# Substitutions in a nanobody against a RidA family protein

The target was a RidA family protein: MKNIIHDIGVASQIGKYSDAVEAPSTSRLLFLSGTPGLTSDGHLPESFEGQAEQAWRNILALLERAAMGPEHLVKISQYLIRPEDISRYPPIRAKWLGDHRPASMLVVIPALVRPDFLIEIEAFAVAPR

The starting nanobody, numbered sequentially along its chain rather than by an antibody scheme: QVQLQESGGGLVQAGGSLRLSCAASGNISGLNWMGWYRQAPGKERELVAGILNDGSTFYADSVKGRFTISRDNAKNTVYLQMNSLKPEDTAVYYCAVIIIRGYSADSYDAYWGQGTQVTVSS

Folding the sequences together gives this model.
């Protein structure tokens, strides 16, 4: 069974994502904790672009651990700190996500858990059993 | 539709310089990003440098201080001046143009060049 995209016309007014994605009850589920642009040994790039690149690399590494890829993402939530970074994000997002259109939220919030984190990404993925 | 024409690649000795150009044809009005990615054999494509049409720039740490990105908004052309080249800079370099259509980072159209080979010999 394939995922079902539900479209009510709101997402199409905004961007390249789906209004909703419904997964079959027989899917195996992967819940990815929010990840900042931090490496496993604690290195944090200084730039927004560097942190966004690393955050996506962490997501892809977790997907790979579960034998999944970016095509299996069904929901992403992208938390930014600075409004000016919104226009810097598309080159990274386009590279890692390609034409895949999970359900998506992107917001600018006052702070993340560490003041030097500029982005954090939370995700959900599904695959057939 | 946006078409990209890249030029300026080639073979150069370590320590040398090259200048890449990428001209965009078609409508790229509004907020847009132009930039360069590179991909060496067996490696993932990496973002090298980017520039928004307001002049704001980004450089990967591996090229900072050696590469300079610039753009001519009247010609819709982006340039990458690559100085002090090293063998590790050897890759296919891809131009990209991203037209940003709104406040959401998923509201964009992305266009990719064919790539130009840069080879830095020691």
């Amino acid at each position: 069974m394939k995922n079902i995209i539900h479209d009510i016309g709101v997402a199409s007014q905004i961007g390249k994502y789906s209004d909703a994605v419904e997964a079959p009850s027989t899917s195996r589920l992967l819940f990815l904790s929010g990840t900042p642009g931090l490496t496993s040994d604690g290195h944090l790039p200084e730039s927004f672009e560097g942190q966004a690149e690393q955050a996506w690399r962490n997501i892809l590494a977790l997907l790979e651990r579960a034998a999944m890829g970016p095509e299996h993402l069904v929901k992403i939530s992208q938390y930014l700190i600075r409004p000016e970074d919104i226009s810097r994000y598309p080159p990274i997002r386009a590279k890692w996500l390609g034409d895949h259109r999970p359900a998506s939220m992107l917001v600018v919030i006052p702070a993340l858990v560490r003041p030097d984190f500029l982005i954090e990404i939370e995700a959900f993925a599904v695959a057939p059993r | 539709q946006v078409q990209l024409q890249e030029s300026g690649g080639g073979l150069v000795q370590a320590g040398g310089s090259l200048r890449l150009s990428c001209a965009a044809s078609g409508n790229i009005s509004g907020l847009n990003w132009m930039g360069w990615y590179r991909q060496a054999p067996g490696k993932e494509r990496e973002l090298v440098a980017g520039i928004l049409n307001d002049g704001s720039t980004f450089y990967a740490d591996s090229v900072k201080g050696r590469f300079t990105i610039s753009r001519d908004n009247a010609k819709n052309t982006v340039y990458l001046q690559m100085n002090s080249l090293k063998p590790e800079d050897t890759a296919v370099y891809y131009c990209a143009v991203i037209i940003i259509r709104g406040y959401s980072a998923d509201s964009y159209d992305a266009y990719w060049g064919q790539g130009t080979q840069v080879t830095v010999s020691s």

All structures and binding outcomes here are computed predictions, with no experimental measurement behind them.

## 1. Candidate D106P

With D106P, the binder was predicted to hold the target far more loosely than the starting design, which remained the parent sequence. Asp106, in CDR3, had formed a salt bridge with target Arg93, packed against Tyr17 and hydrogen-bonded to Ser104, while its backbone paired with that of target Lys16. The variant could not be placed reliably. Proline has neither a charge nor a backbone NH, so it probably disrupted both kinds of polar contact.

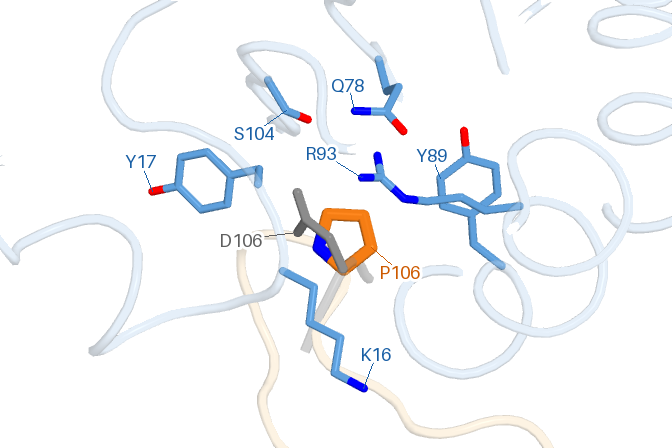
D106P near target Lys16, Tyr17, Arg93 and Ser104, with the old side chain in gray, the new one in orange and target residues in blue. Throughout, dashed lines are the polar contacts of just the one model drawn; the text follows the consensus of the predictions, so the two can differ.

## 2. Candidate S56Q

Where S56Q was made, predicted affinity slipped. Ser56, in CDR2, only grazed target Arg88, whereas the longer glutamine formed a hydrogen bond with it. The contacts did not explain the decline, though such a bond may barely repay the cost of ordering two flexible side chains.

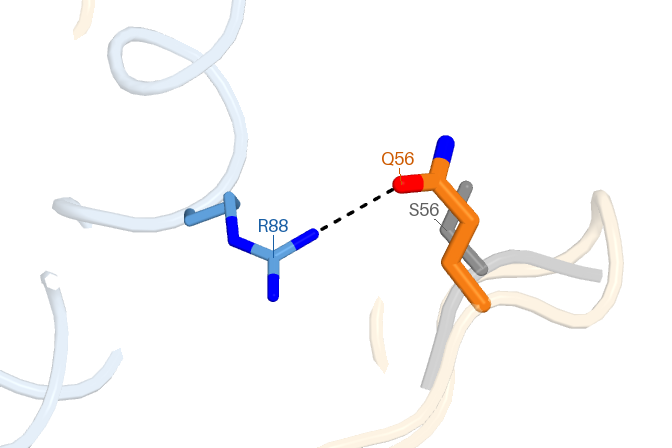
S56Q beside target Arg88.

## 3. Candidate I98Y

Checked in silico, I98Y looked like a major downgrade. Ile98, in CDR3, had rested on Pro90 and Pro91, a nonpolar patch on a target helix. With tyrosine there was no dependable model of the complex, and I suspect the ring was too large for the space.

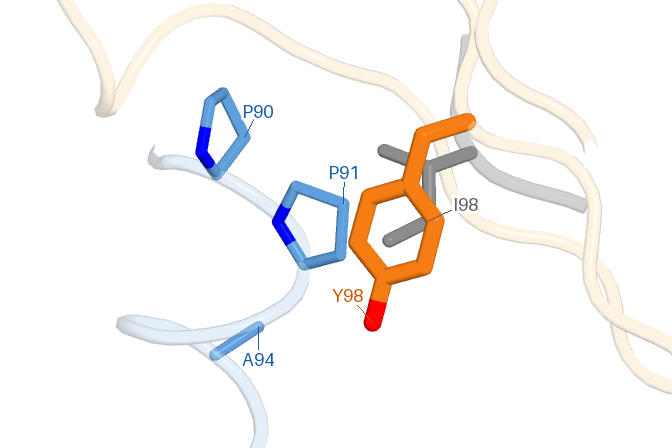
I98Y with target Pro90, Pro91 and Ala94.

## 4. Candidate L52E

The modeling suggested that L52E greatly loosened binding relative to the parent sequence. Leu52, in CDR2, made only marginal contact with target Ser87, yet the glutamate variant had no well-defined binding mode. So light a contact hardly accounted for the loss. The leucine may have supported the binder's own loops in a way a charged residue could not.

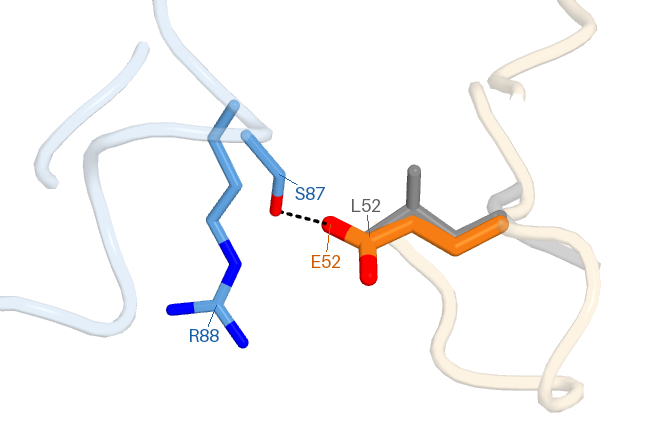
L52E near target Ser87 and Arg88.

## 5. Candidate S107L

Next came S107L, which gave a weaker predicted binder than the parent sequence. Ser107, in CDR3, had hydrogen-bonded to the backbone of target Ile14. Leucine instead lay against Ile14 and Gly15, and this nonpolar contact apparently did not compensate for the lost bond.

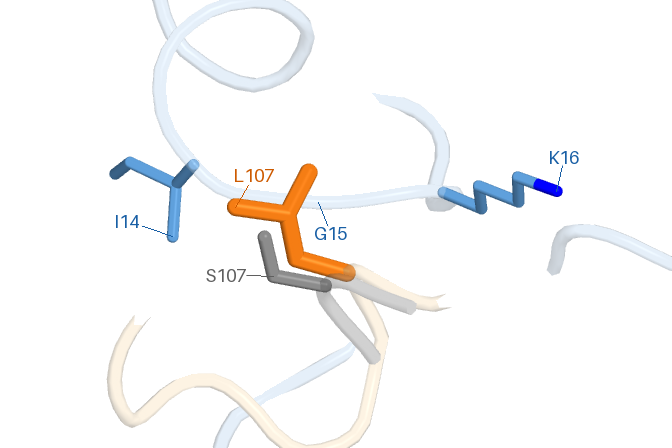
S107L alongside target Ile14, Gly15 and Lys16.

## 6. Candidate A110R

With A110R, the nanobody was expected to bind much more loosely. Ala110, in CDR3, had just brushed target Ala94, and the arginine variant did not dock convincingly. A long cation may have been crowded against the helix or repelled by neighboring target Lys95.

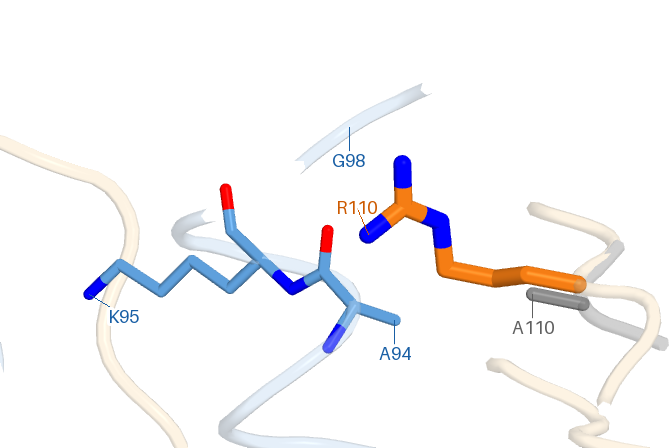
A110R near target Ala94, Lys95 and Gly98.

## 7. Candidate I100L

On making I100L, computed affinity fell. In CDR3, leucine packed against target Ser87 and Pro90 just as isoleucine had. Elsewhere, binder Tyr37, Glu44 and Leu47 gained packing with target Pro91, Trp96 and Glu49, respectively, while binder Ile98 lost Pro90. Moving the side-chain branch may have shifted the fit on the helix, at a cost the framework contacts did not offset.

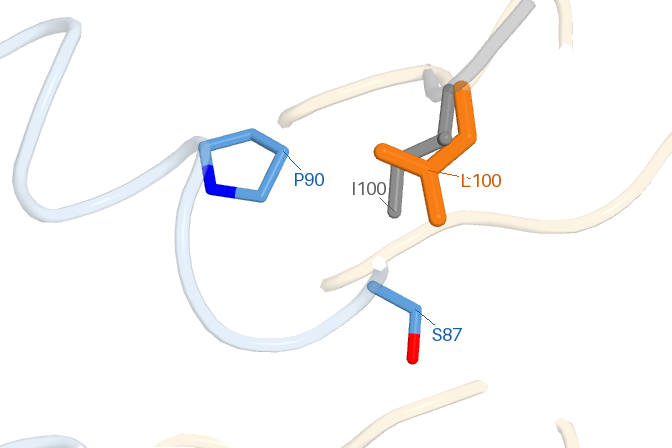
I100L against target Ser87 and Pro90.

## 8. Candidate Y108W

In the calculations, Y108W came out as a severe downgrade. Tyr108, in CDR3, had packed on target Pro90 and Ala94 and hydrogen-bonded to Arg93 and the Ala94 backbone, while its own backbone bonded to target Lys16. The tryptophan variant's position on the target was uncertain. The bulkier indole, lacking a hydroxyl, probably could not reproduce that combination of fit and polar geometry.

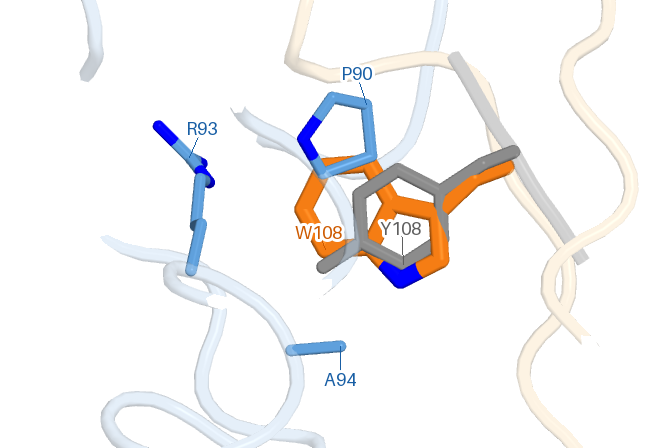
Y108W with target Pro90, Arg93 and Ala94.

## 9. Candidate F58K

The modeling indicated that F58K weakened binding drastically. Phe58, in CDR2, had lain against target Ser47 and Glu49. Lysine could in principle pair with that glutamate, but no credible complex emerged, suggesting that a flat ring mattered more here than a complementary charge.

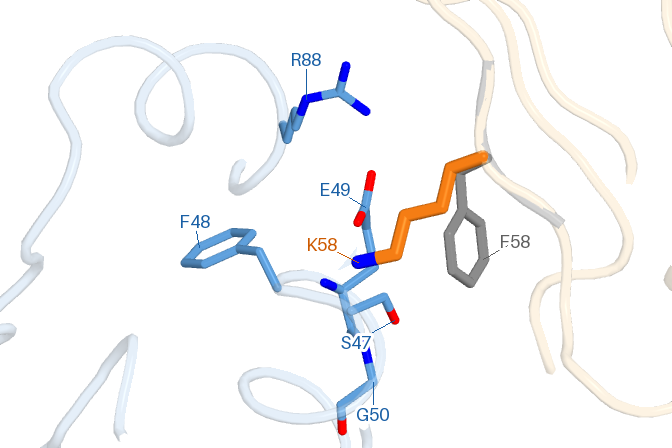
F58K, laid onto the earlier design's pose, near target Ser47, Glu49 and Arg88.

## 10. Candidate A105Y

The A105Y substitution produced a far looser predicted binder than the parent sequence. Ala105, in CDR3, had been tucked against target Tyr89 and Pro90, and the variant could not be positioned with any certainty. Most likely, a recess that suited a methyl group had no room for a phenol ring.

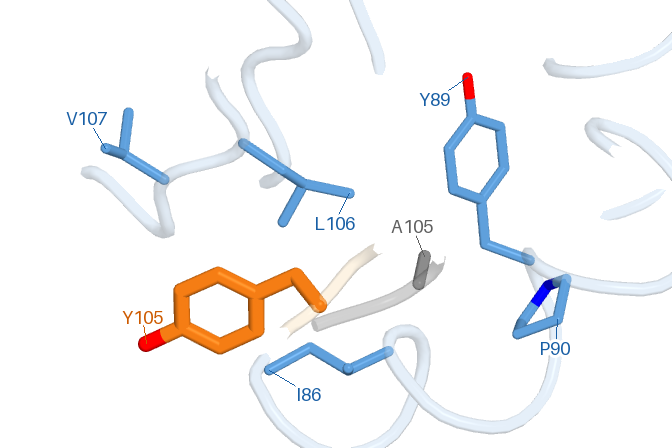
A105Y among target Ile86, Tyr89, Pro90 and Leu106.

## 11. Candidate L52A

With L52A, the binder was predicted to grip the target much less tightly. Although Leu52 had scarcely reached target Ser87, trimming it left no trustworthy docking arrangement. Alanine adds no charge, so together with the glutamate result this pointed to a need for nonpolar bulk, perhaps to brace the binder itself.

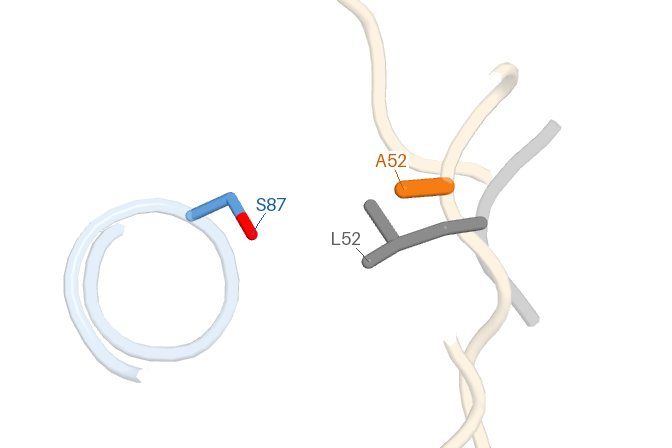
L52A beside target Ser87.

## 12. Candidate S56T

Where S56T was introduced, expected affinity declined. Threonine kept the hydroxyl of Ser56, at the fringe of target Arg88, and added only a methyl, yet the predicted complex was unreliable. The contacts offered no explanation. Since glutamine had also fared worse, this part of CDR2 may simply prefer a small side chain.

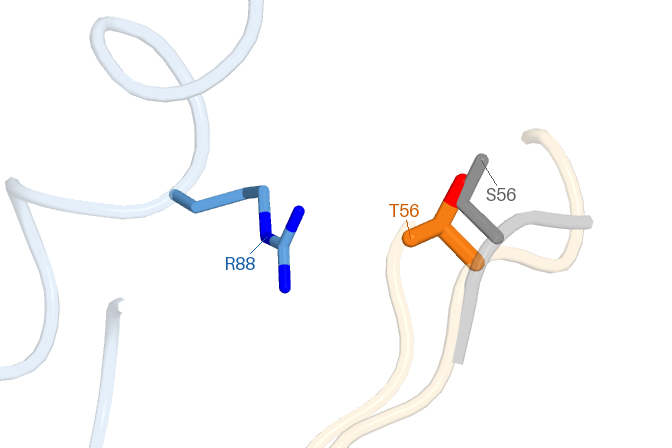
S56T beside target Arg88.

## 13. Candidate F58Y

Tested computationally, F58Y looked like an upgrade, and it was carried forward as the new parent sequence. Tyr58 packed against target Ser47 and Glu49, as phenylalanine had. Unlike lysine it preserved the ring, and its hydroxyl may have suited these polar surroundings. No new hydrogen bond appeared, however, so the contacts left the gain unexplained.

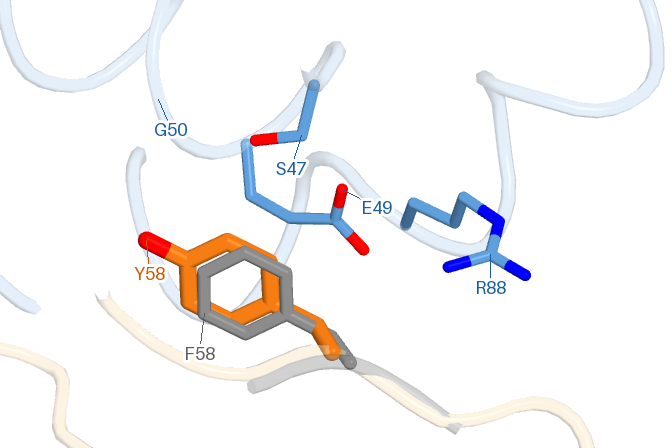
F58Y with target Ser47, Glu49, Gly50 and Arg88.

## 14. Candidate I98V

The modeled complex suggested that I98V greatly loosened binding compared with the Tyr58 parent sequence. Valine still touched target Pro90 and Pro91, while packing against target Lys95 passed from binder Arg45 to binder Trp112. These changes seemed too modest for so large a loss. With both a larger and a smaller residue faring badly, I inferred that the site needed something very close to isoleucine's shape.

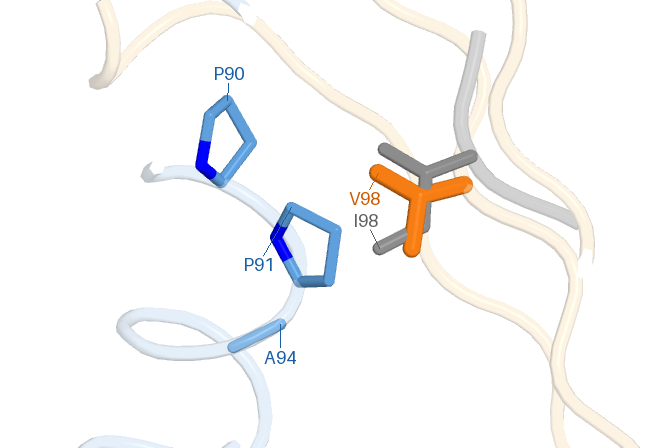
I98V with target Pro90, Pro91 and Ala94.

## 15. Candidate D106E

Evaluating D106E gave a tighter predicted binder, which became the parent sequence with Tyr58 retained. Glu106 kept the aspartate's salt bridge to target Arg93, its packing on Tyr17 and Arg93, and its backbone bond with Lys16. It also reached the target's strands, packing against Leu106 and hydrogen-bonding to Gln78 and Ser104. The Ser104 bond had been present at the start but absent from the Tyr58 model.

Elsewhere, binder Trp112 gained contact with target Ala94 and Lys95, and binder Ile100 lost Pro90. The extra methylene probably let the carboxylate reach further partners while preserving the interactions that proline could not offer.

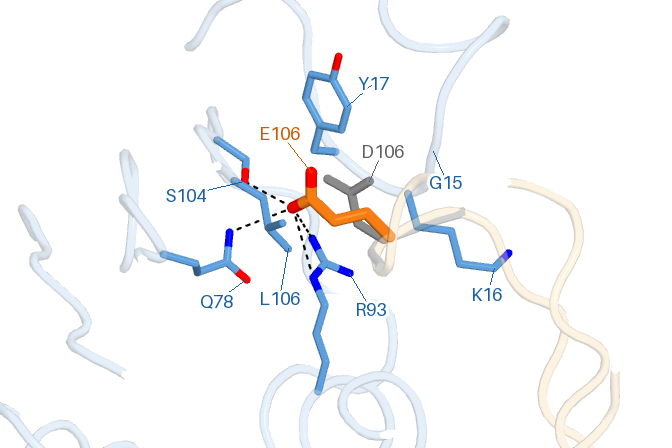
D106E among target Lys16, Tyr17, Gln78, Arg93, Ser104 and Leu106.

## 16. Candidate L52F

With L52F, the nanobody was predicted to bind about as well as the parent sequence, and the substitution was not kept. Leu52 by now packed against target Ser87, and phenylalanine did likewise. Binder Ile100 exchanged Ser87 for Pro90, which binder Ile98 lost. Set beside the alanine and glutamate results, this suggested that position 52 wanted a sizable hydrophobic residue but tolerated different shapes.

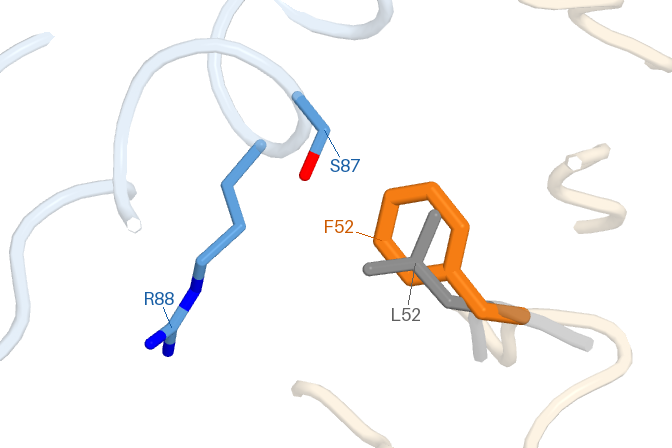
L52F near target Ser87 and Arg88.

## The final design

The best design combined F58Y and D106E. It had a confidently modeled interface and was predicted to bind far better than the starting nanobody.

Its sequence was: QVQLQESGGGLVQAGGSLRLSCAASGNISGLNWMGWYRQAPGKERELVAGILNDGSTYYADSVKGRFTISRDNAKNTVYLQMNSLKPEDTAVYYCAVIIIRGYSAESYDAYWGQGTQVTVSS

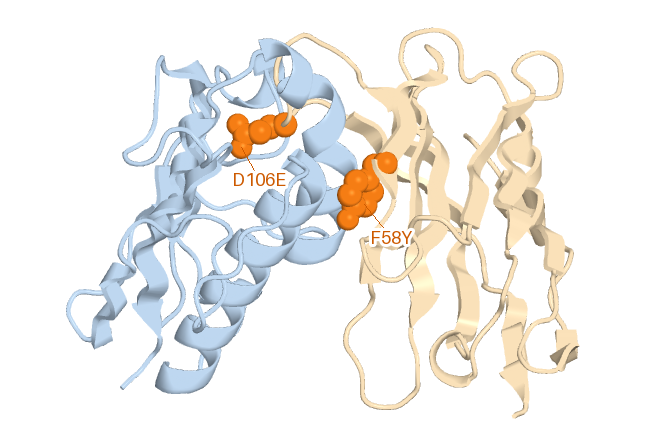
The whole final complex, with the target in pale blue, the binder in pale orange and the side chains changed from the start as orange spheres.

## What this target wanted from a binder

The predictions favored a CDR3 that joined the target's Ile14–Tyr17 segment to the helical stretch from Ile86 to Trp96. Binder position 106 did best with an acid long enough to engage target Arg93, Gln78 and Ser104. Position 107 favored serine's hydrogen bond over leucine's packing, and 108 favored tyrosine's ring and hydroxyl. Binder Asp109 added a salt bridge to target Lys16, though it was never varied.

Along the helix, the models preferred closely fitted nonpolar side chains: isoleucine at binder positions 98 and 100, and alanine at 105 and 110. In CDR2 they favored a large hydrophobic residue at 52, serine at 56, and an aromatic ring at 58, preferably tyrosine. Binder Trp33 and framework residues Tyr37, Glu44, Arg45, Leu47 and Trp112 completed the interface, including a salt bridge from Glu44 to target Arg57, but were also untested.

The predictions argued against proline at binder position 106, larger rings at 98, 105 or 108, trimming 52 or 98, and the charged residues tried at 52, 58 and 110. Both predicted gains came from small extensions that preserved a side chain's existing chemistry, although the similarly modest S56T showed that this was no guarantee.